Designing a minibinder against a bacterial ABM domain-containing protein

A proline set within a helix was the most distinctive residue of this site on the target, a bacterial ABM domain-containing protein. Every structure and effect described here was computed, and none was confirmed by experiment.

Target sequence: MPITRFIYITIDPADVDKAVDIWKKECGPLMIQQKGCISERLLRSRDAHEFISCSEWDSEADIEMYAHSDAHAEIVRHTRRLKGAKAEVKLYEAVT

Starting minibinder, 85 residues: SKVEAFAAKLKEQEAEYRELAAQVEALKEAGDKEGLKALWKEIDKVALANYKEVMKLFDALSEEDKERNQALLEANWELVRELRR

That proline, P29, shared its helix with K25, E26, L30, I32 and Q33. The target then ran through a loop at Q34, K35 and C37 into a strand at I38, while another helix contributed D70, A71 and E74. The binder faced this surface with its helices 2 and 3. All substitutions were in the binder, and each mutant was compared with the template, the best design up to that point.

1. K52->A removed a helix 2 lysine that packed against the target's E74 and formed a salt bridge with it, while lying near the like-charged R77. With this substitution, the binder was predicted to fall far short of the template. No reliable pose emerged. The pairing with E74 probably mattered more than any repulsion from R77.

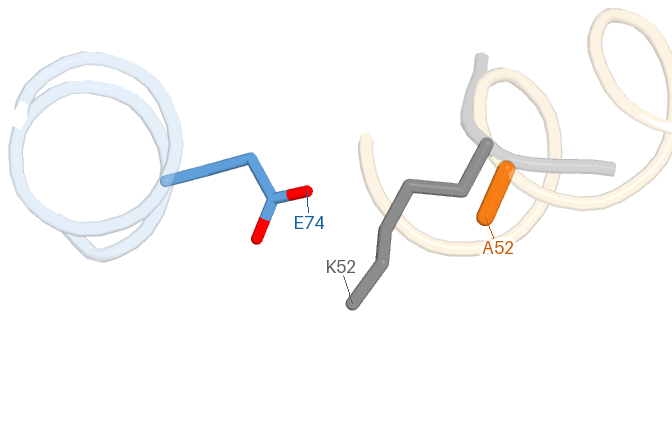
K52->A near target E74, laid onto the template's pose, with the old side chain gray, the new one orange and target residues blue. These views use one predicted model apiece and draw its polar contacts as dashes; the text counts only contacts that most of the models share.

2. K52->D reversed the charge facing the target's E74, and R81->L replaced a helix 3 arginine that packed on the target's I32 and Q33 and hydrogen-bonded to the backbone of I32 and I38. Adding both was expected to make binding much weaker. The mutant could not be placed with confidence. Aspartate may repel E74, and leucine has no side-chain hydrogen-bond donor, but their effects were not separated.

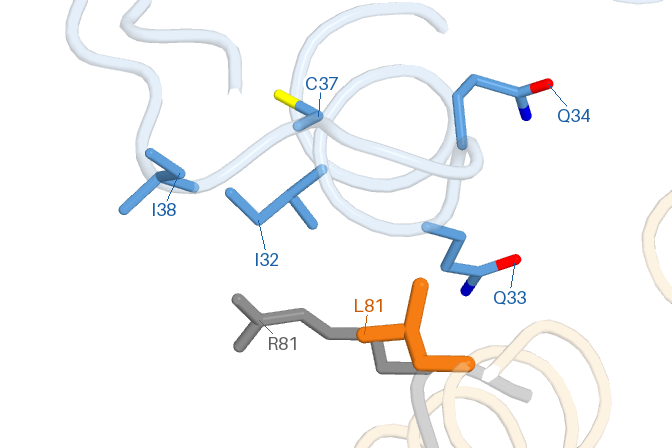
R81->L, laid onto the template's pose, with target I32, Q33, Q34, C37 and I38.

3. L48->P changed a helix 2 leucine that rested on the target's L30, D70, A71 and E74, and K52->I removed the salt bridge to E74. The computed call was far worse, and the binding mode was uncertain. Proline tends to break helices and isoleucine carries no charge, so either could have been responsible.

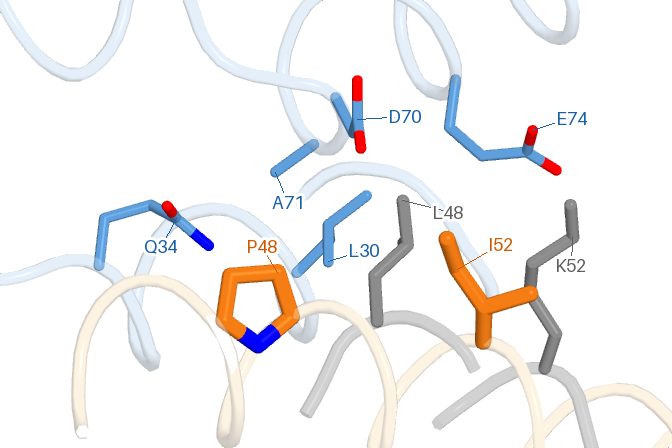
L48->P and K52->I with target L30, Q34, D70, A71 and E74.

4. L48->I altered only the shape of the side chain lying between the target's L30 and its D70 to E74 stretch. On this prediction, binding would be much weaker. No dependable pose was found. Isoleucine is as large and greasy as leucine but branches nearer the backbone, which suggested a spot sensitive to shape.

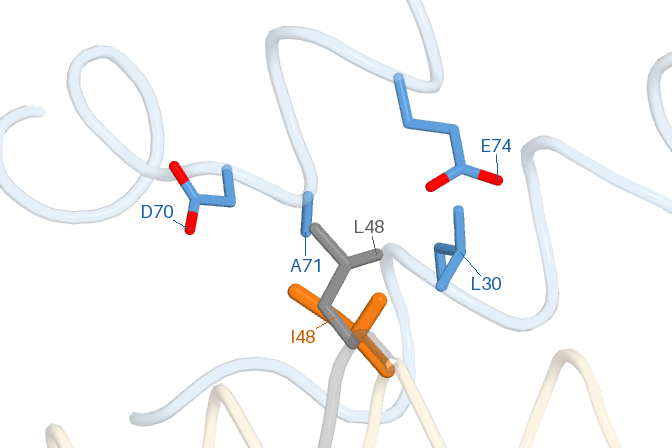
L48->I with target L30, D70, A71 and E74.

5. R84->K replaced a helix 3 arginine that hydrogen-bonded to the backbone of the target's Q33 and lay against Q34 and K35. The substitution lowered predicted affinity and left the pose unresolved. The charge was retained, so the loss of arginine's broad, flat end may have been what counted against this loop.

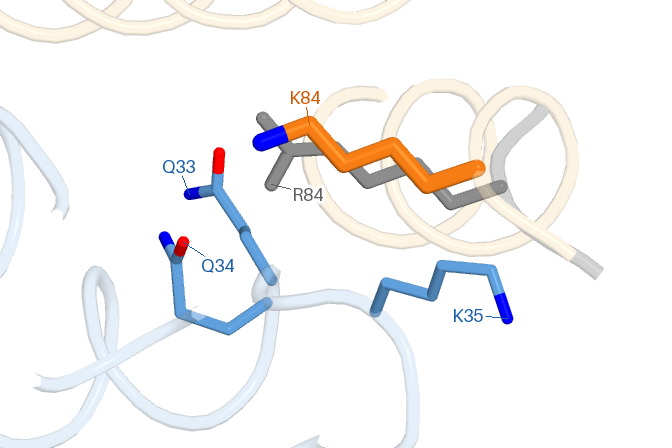
R84->K with target Q33, Q34 and K35.

6. R81->F put an aromatic ring in place of the arginine that reached the target's backbone at I32 and I38. It greatly weakened modelled binding, with no trustworthy placement. Exposed backbone carbonyls favor hydrogen-bond donors, and phenylalanine's bulk was probably no substitute for them.

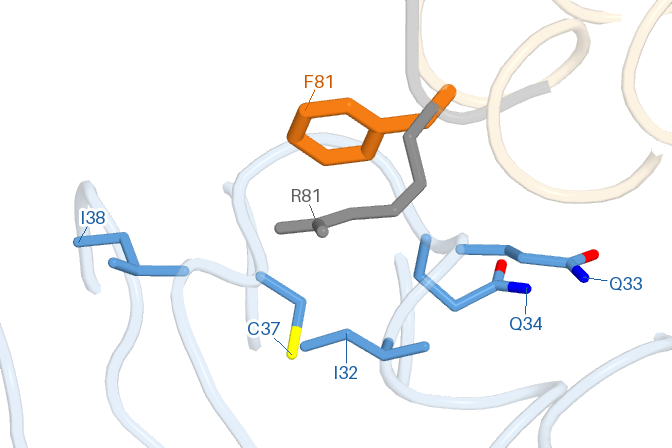
R81->F, laid onto the template's pose, with target I32, Q33, Q34, C37 and I38.

7. Y51->V shortened a helix 2 tyrosine that covered the target's P29 and L30 and hydrogen-bonded to the backbone of K25. A binder carrying it was predicted to underperform the template. Its contacts could not be established. Aromatic rings stack well on proline, and valine was probably too short to cover this nonpolar patch.

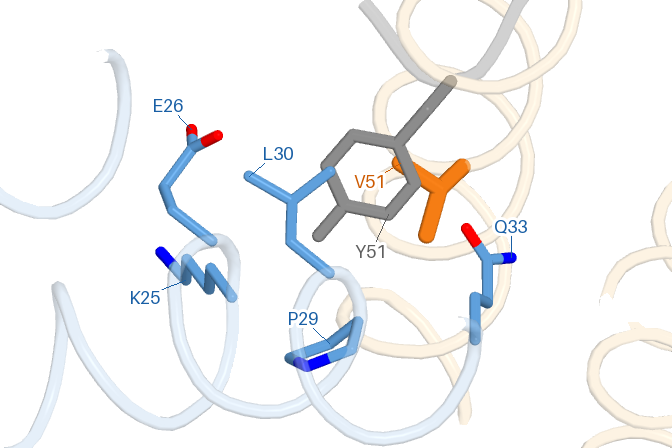
Y51->V with target K25, E26, P29, L30 and Q33.

8. W77->F shrank the helix 3 ring resting on the target's P29 and Q33, while R81->K replaced the arginine bonded to the backbone of I32 and I38. Together they were expected to make binding weaker. The pose remained in doubt. A smaller ring or a poorer hydrogen-bond donor could each account for the loss.

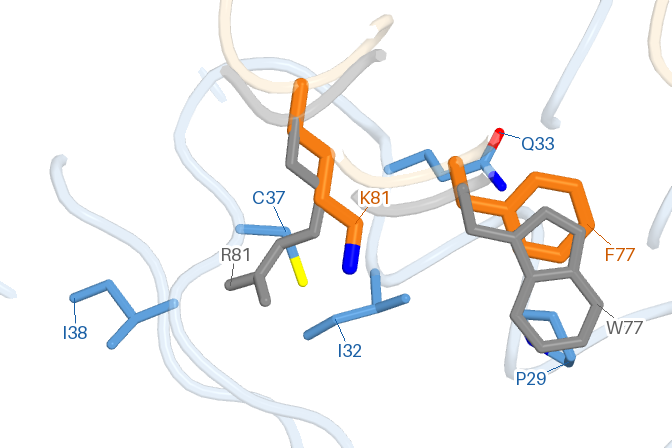
R81->K and W77->F, laid onto the template's pose, with target P29, I32, Q33, C37 and I38.

9. L48->A cut the leucine touching the target's L30, D70, A71 and E74 back to a methyl group. The predicted verdict was far worse, without a convincing pose. Alanine suits helices, so lost packing was a likelier cause than a damaged fold.

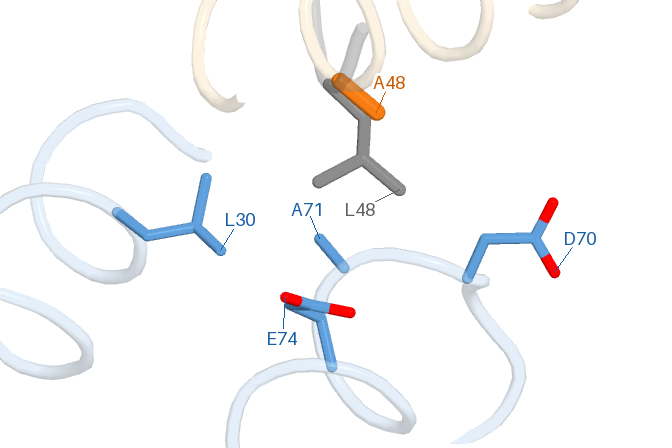
L48->A, laid onto the template's pose, with target L30, D70, A71 and E74.

10. V80->A trimmed a helix 3 valine that touched only the target's Q33. According to the prediction, this would make binding weaker. The complex was not confidently modelled. Even this small contact may have helped the binder's neighboring W77 and R81 enclose Q33.

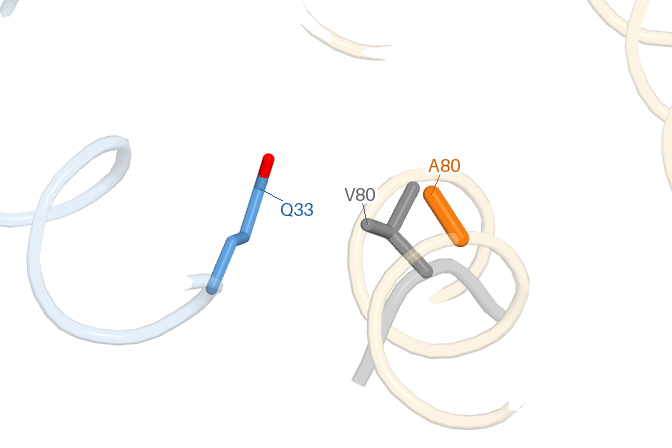
V80->A, laid onto the template's pose, with target Q33.

11. L48->M put a flexible chain at the position facing the target's L30, D70, A71 and E74, and W77->Y changed the ring on P29 and Q33. The pair sharply lowered computed affinity and gave no firm pose. The result fitted a need for leucine's shape at 48, although the tyrosine could also have contributed.

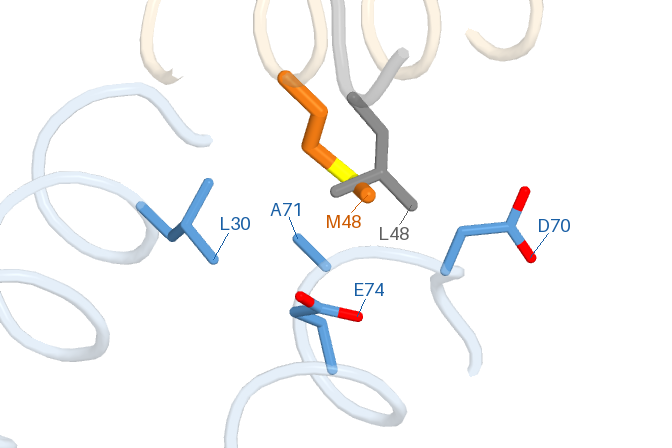
L48->M with target L30, D70, A71 and E74.

12. M55->R replaced a helix 2 methionine that only grazed the target's K25. It strengthened predicted binding, and the mutant became the template. R55 hydrogen-bonded to the backbone of K25. Arginine's length and polar tip probably turned a marginal contact into a useful one, despite the positive charge of the lysine side chain.

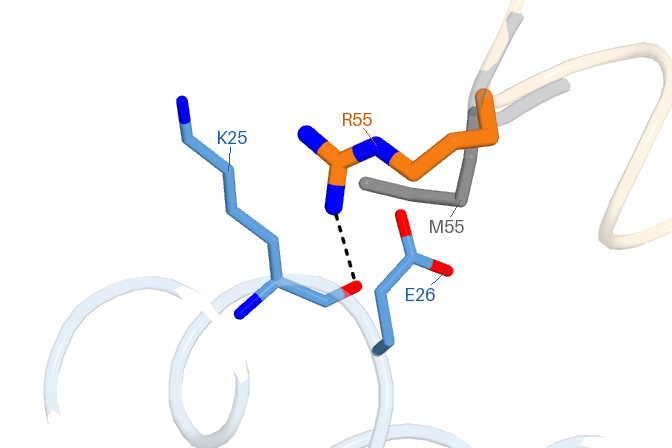
M55->R with target K25 and E26.

13. K52->Q neutralized the lysine paired with the target's E74, and R81->K replaced the arginine on the target's I32, Q33 and I38. With both included, the binder was expected to trail the template. Q52 made a hydrogen bond to E74 in place of the salt bridge. K81 still touched Q33 and bonded to the backbone of C37, but lost I32 and I38. The binder's D44 also came near the like-charged D70 of the target. Both replacements looked like partial stand-ins, though neither could be blamed alone.

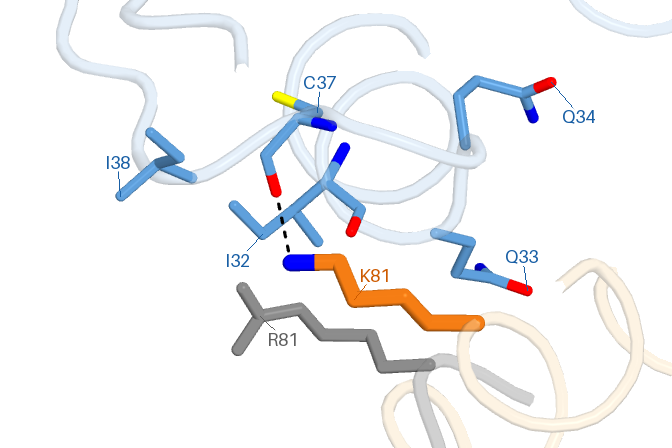
R81->K with target I32, Q33, Q34, C37 and I38.

14. R84->W replaced the arginine that lay along the target's Q33, Q34 and K35 and bonded to the Q33 backbone. Adding it was predicted to make binding much tighter, and it was carried forward with R55. W84 kept the backbone bond and the packing on Q34 and K35, and reached the target's M65. Elsewhere, the binder's W40 settled on K35, while its D44 touched S69 and bonded to the backbone of D70. The indole probably suited the loop by offering a wide, flat face and a donor with no positive charge beside K35.

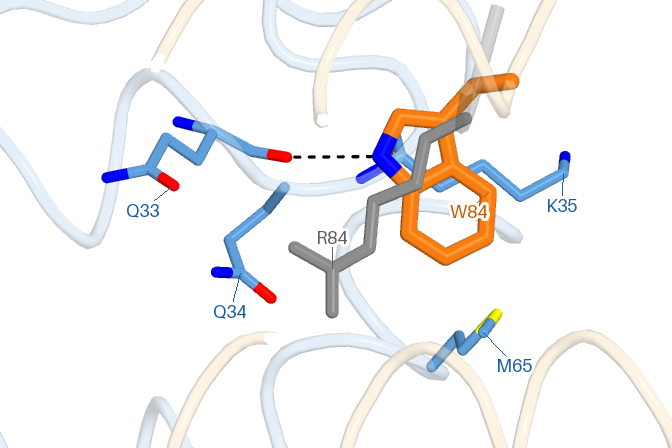
R84->W with target Q33, Q34, K35 and M65.

15. D44->G removed a helix 2 aspartate that touched the target's S69 and D70, bonding to the D70 backbone but sitting near its negative charge. Y51->F removed the hydroxyl from the ring that covered the target's P29 and L30 and bonded to the K25 backbone. The computed call was better, and both entered the template. G44 made no lasting contact. F51 gave up the hydrogen bond but packed on the target's E26, P29 and L30, while R55 also gained E26 and W84 lost M65. Relief of charge repulsion or a better-seated ring could explain the gain, but neither substitution was tested alone.

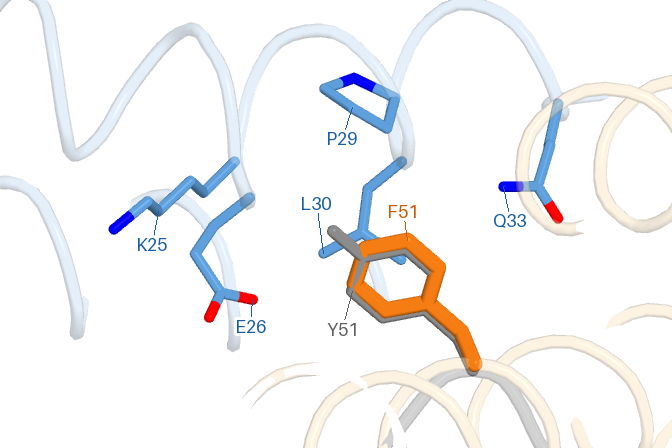
Y51->F with target K25, E26, P29, L30 and Q33.

16. F51->L removed the ring on the target's E26, P29 and L30, and R55->N shortened the side chain that packed on K25 and E26 and bonded to the K25 backbone. By this prediction, binding would be far weaker. L51 kept P29 and L30, and N55 kept its backbone bond, but both lost E26, and N55 no longer packed on K25. The binder's L48 lost A71, and its W77 traded packing on Q33 for a backbone hydrogen bond there and contact with K25. A new salt bridge from the binder's D59 to K25 did not compensate. The smaller side chains probably covered the target helix less well.

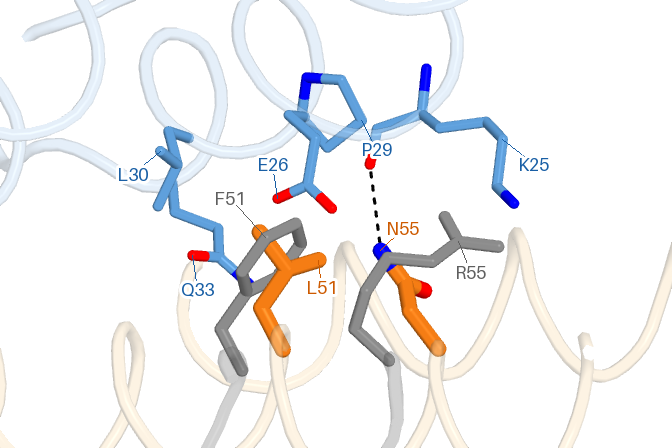
F51->L and R55->N with target K25, E26, P29, L30 and Q33.

17. W84->Q replaced the indole that lay on the target's Q34 and K35 and bonded to the Q33 backbone. This reduced predicted affinity. Q84 kept that bond, still touched K35 and added a backbone hydrogen bond with it, but lost Q34. The binder's R81 also lost a bond to the target's C37 backbone. Broad packing seemed to matter more here than another polar contact.

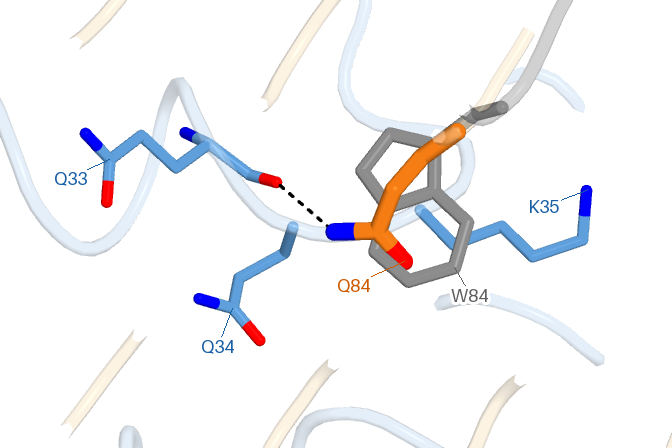
W84->Q with target Q33, Q34 and K35.

The best design was mutant 15, carrying D44->G, Y51->F, M55->R and R84->W. It was predicted to bind far better than the starting design, with a confidently modelled interface.

Final sequence: SKVEAFAAKLKEQEAEYRELAAQVEALKEAGDKEGLKALWKEIGKVALANFKEVRKLFDALSEEDKERNQALLEANWELVRELWR

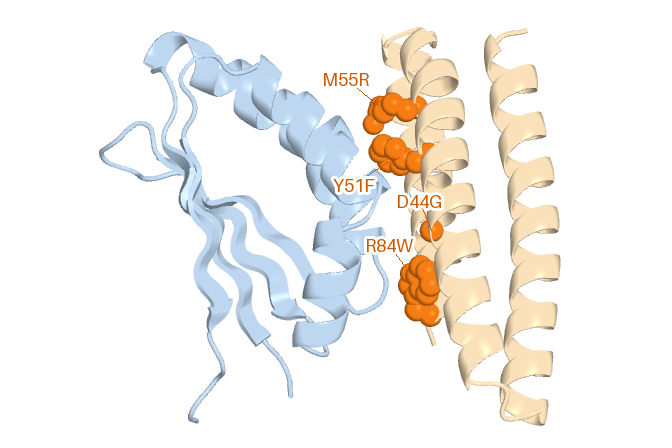
The final complex, with the target pale blue, the binder pale orange and side chains that differ from the start shown as orange spheres.

On binder helix 2, the predictions favored leucine at 48 between the target's L30 and A71, an aromatic ring at 51 over P29 and L30, lysine at 52 against E74, and arginine at 55 reaching the K25 backbone. On helix 3, they favored arginine at 81 for the backbone of I32, C37 and I38, valine at 80 against Q33, and tryptophan at 84 along Q34 and K35. Tryptophan at 77, on P29 and Q33, also appeared worth keeping, although it was only changed alongside other positions.

The predictions argued against reshaping or shrinking L48, removing the positive charge at 52, placing nonpolar side chains at 81, and using smaller ones at 51, 80 or 84. More tentatively, they disfavored an acidic residue at 44 beside the target's D70. Overall they favored well-fitted packing around P29 and Q33, supported by hydrogen bonds to the target's backbone and a salt bridge to E74.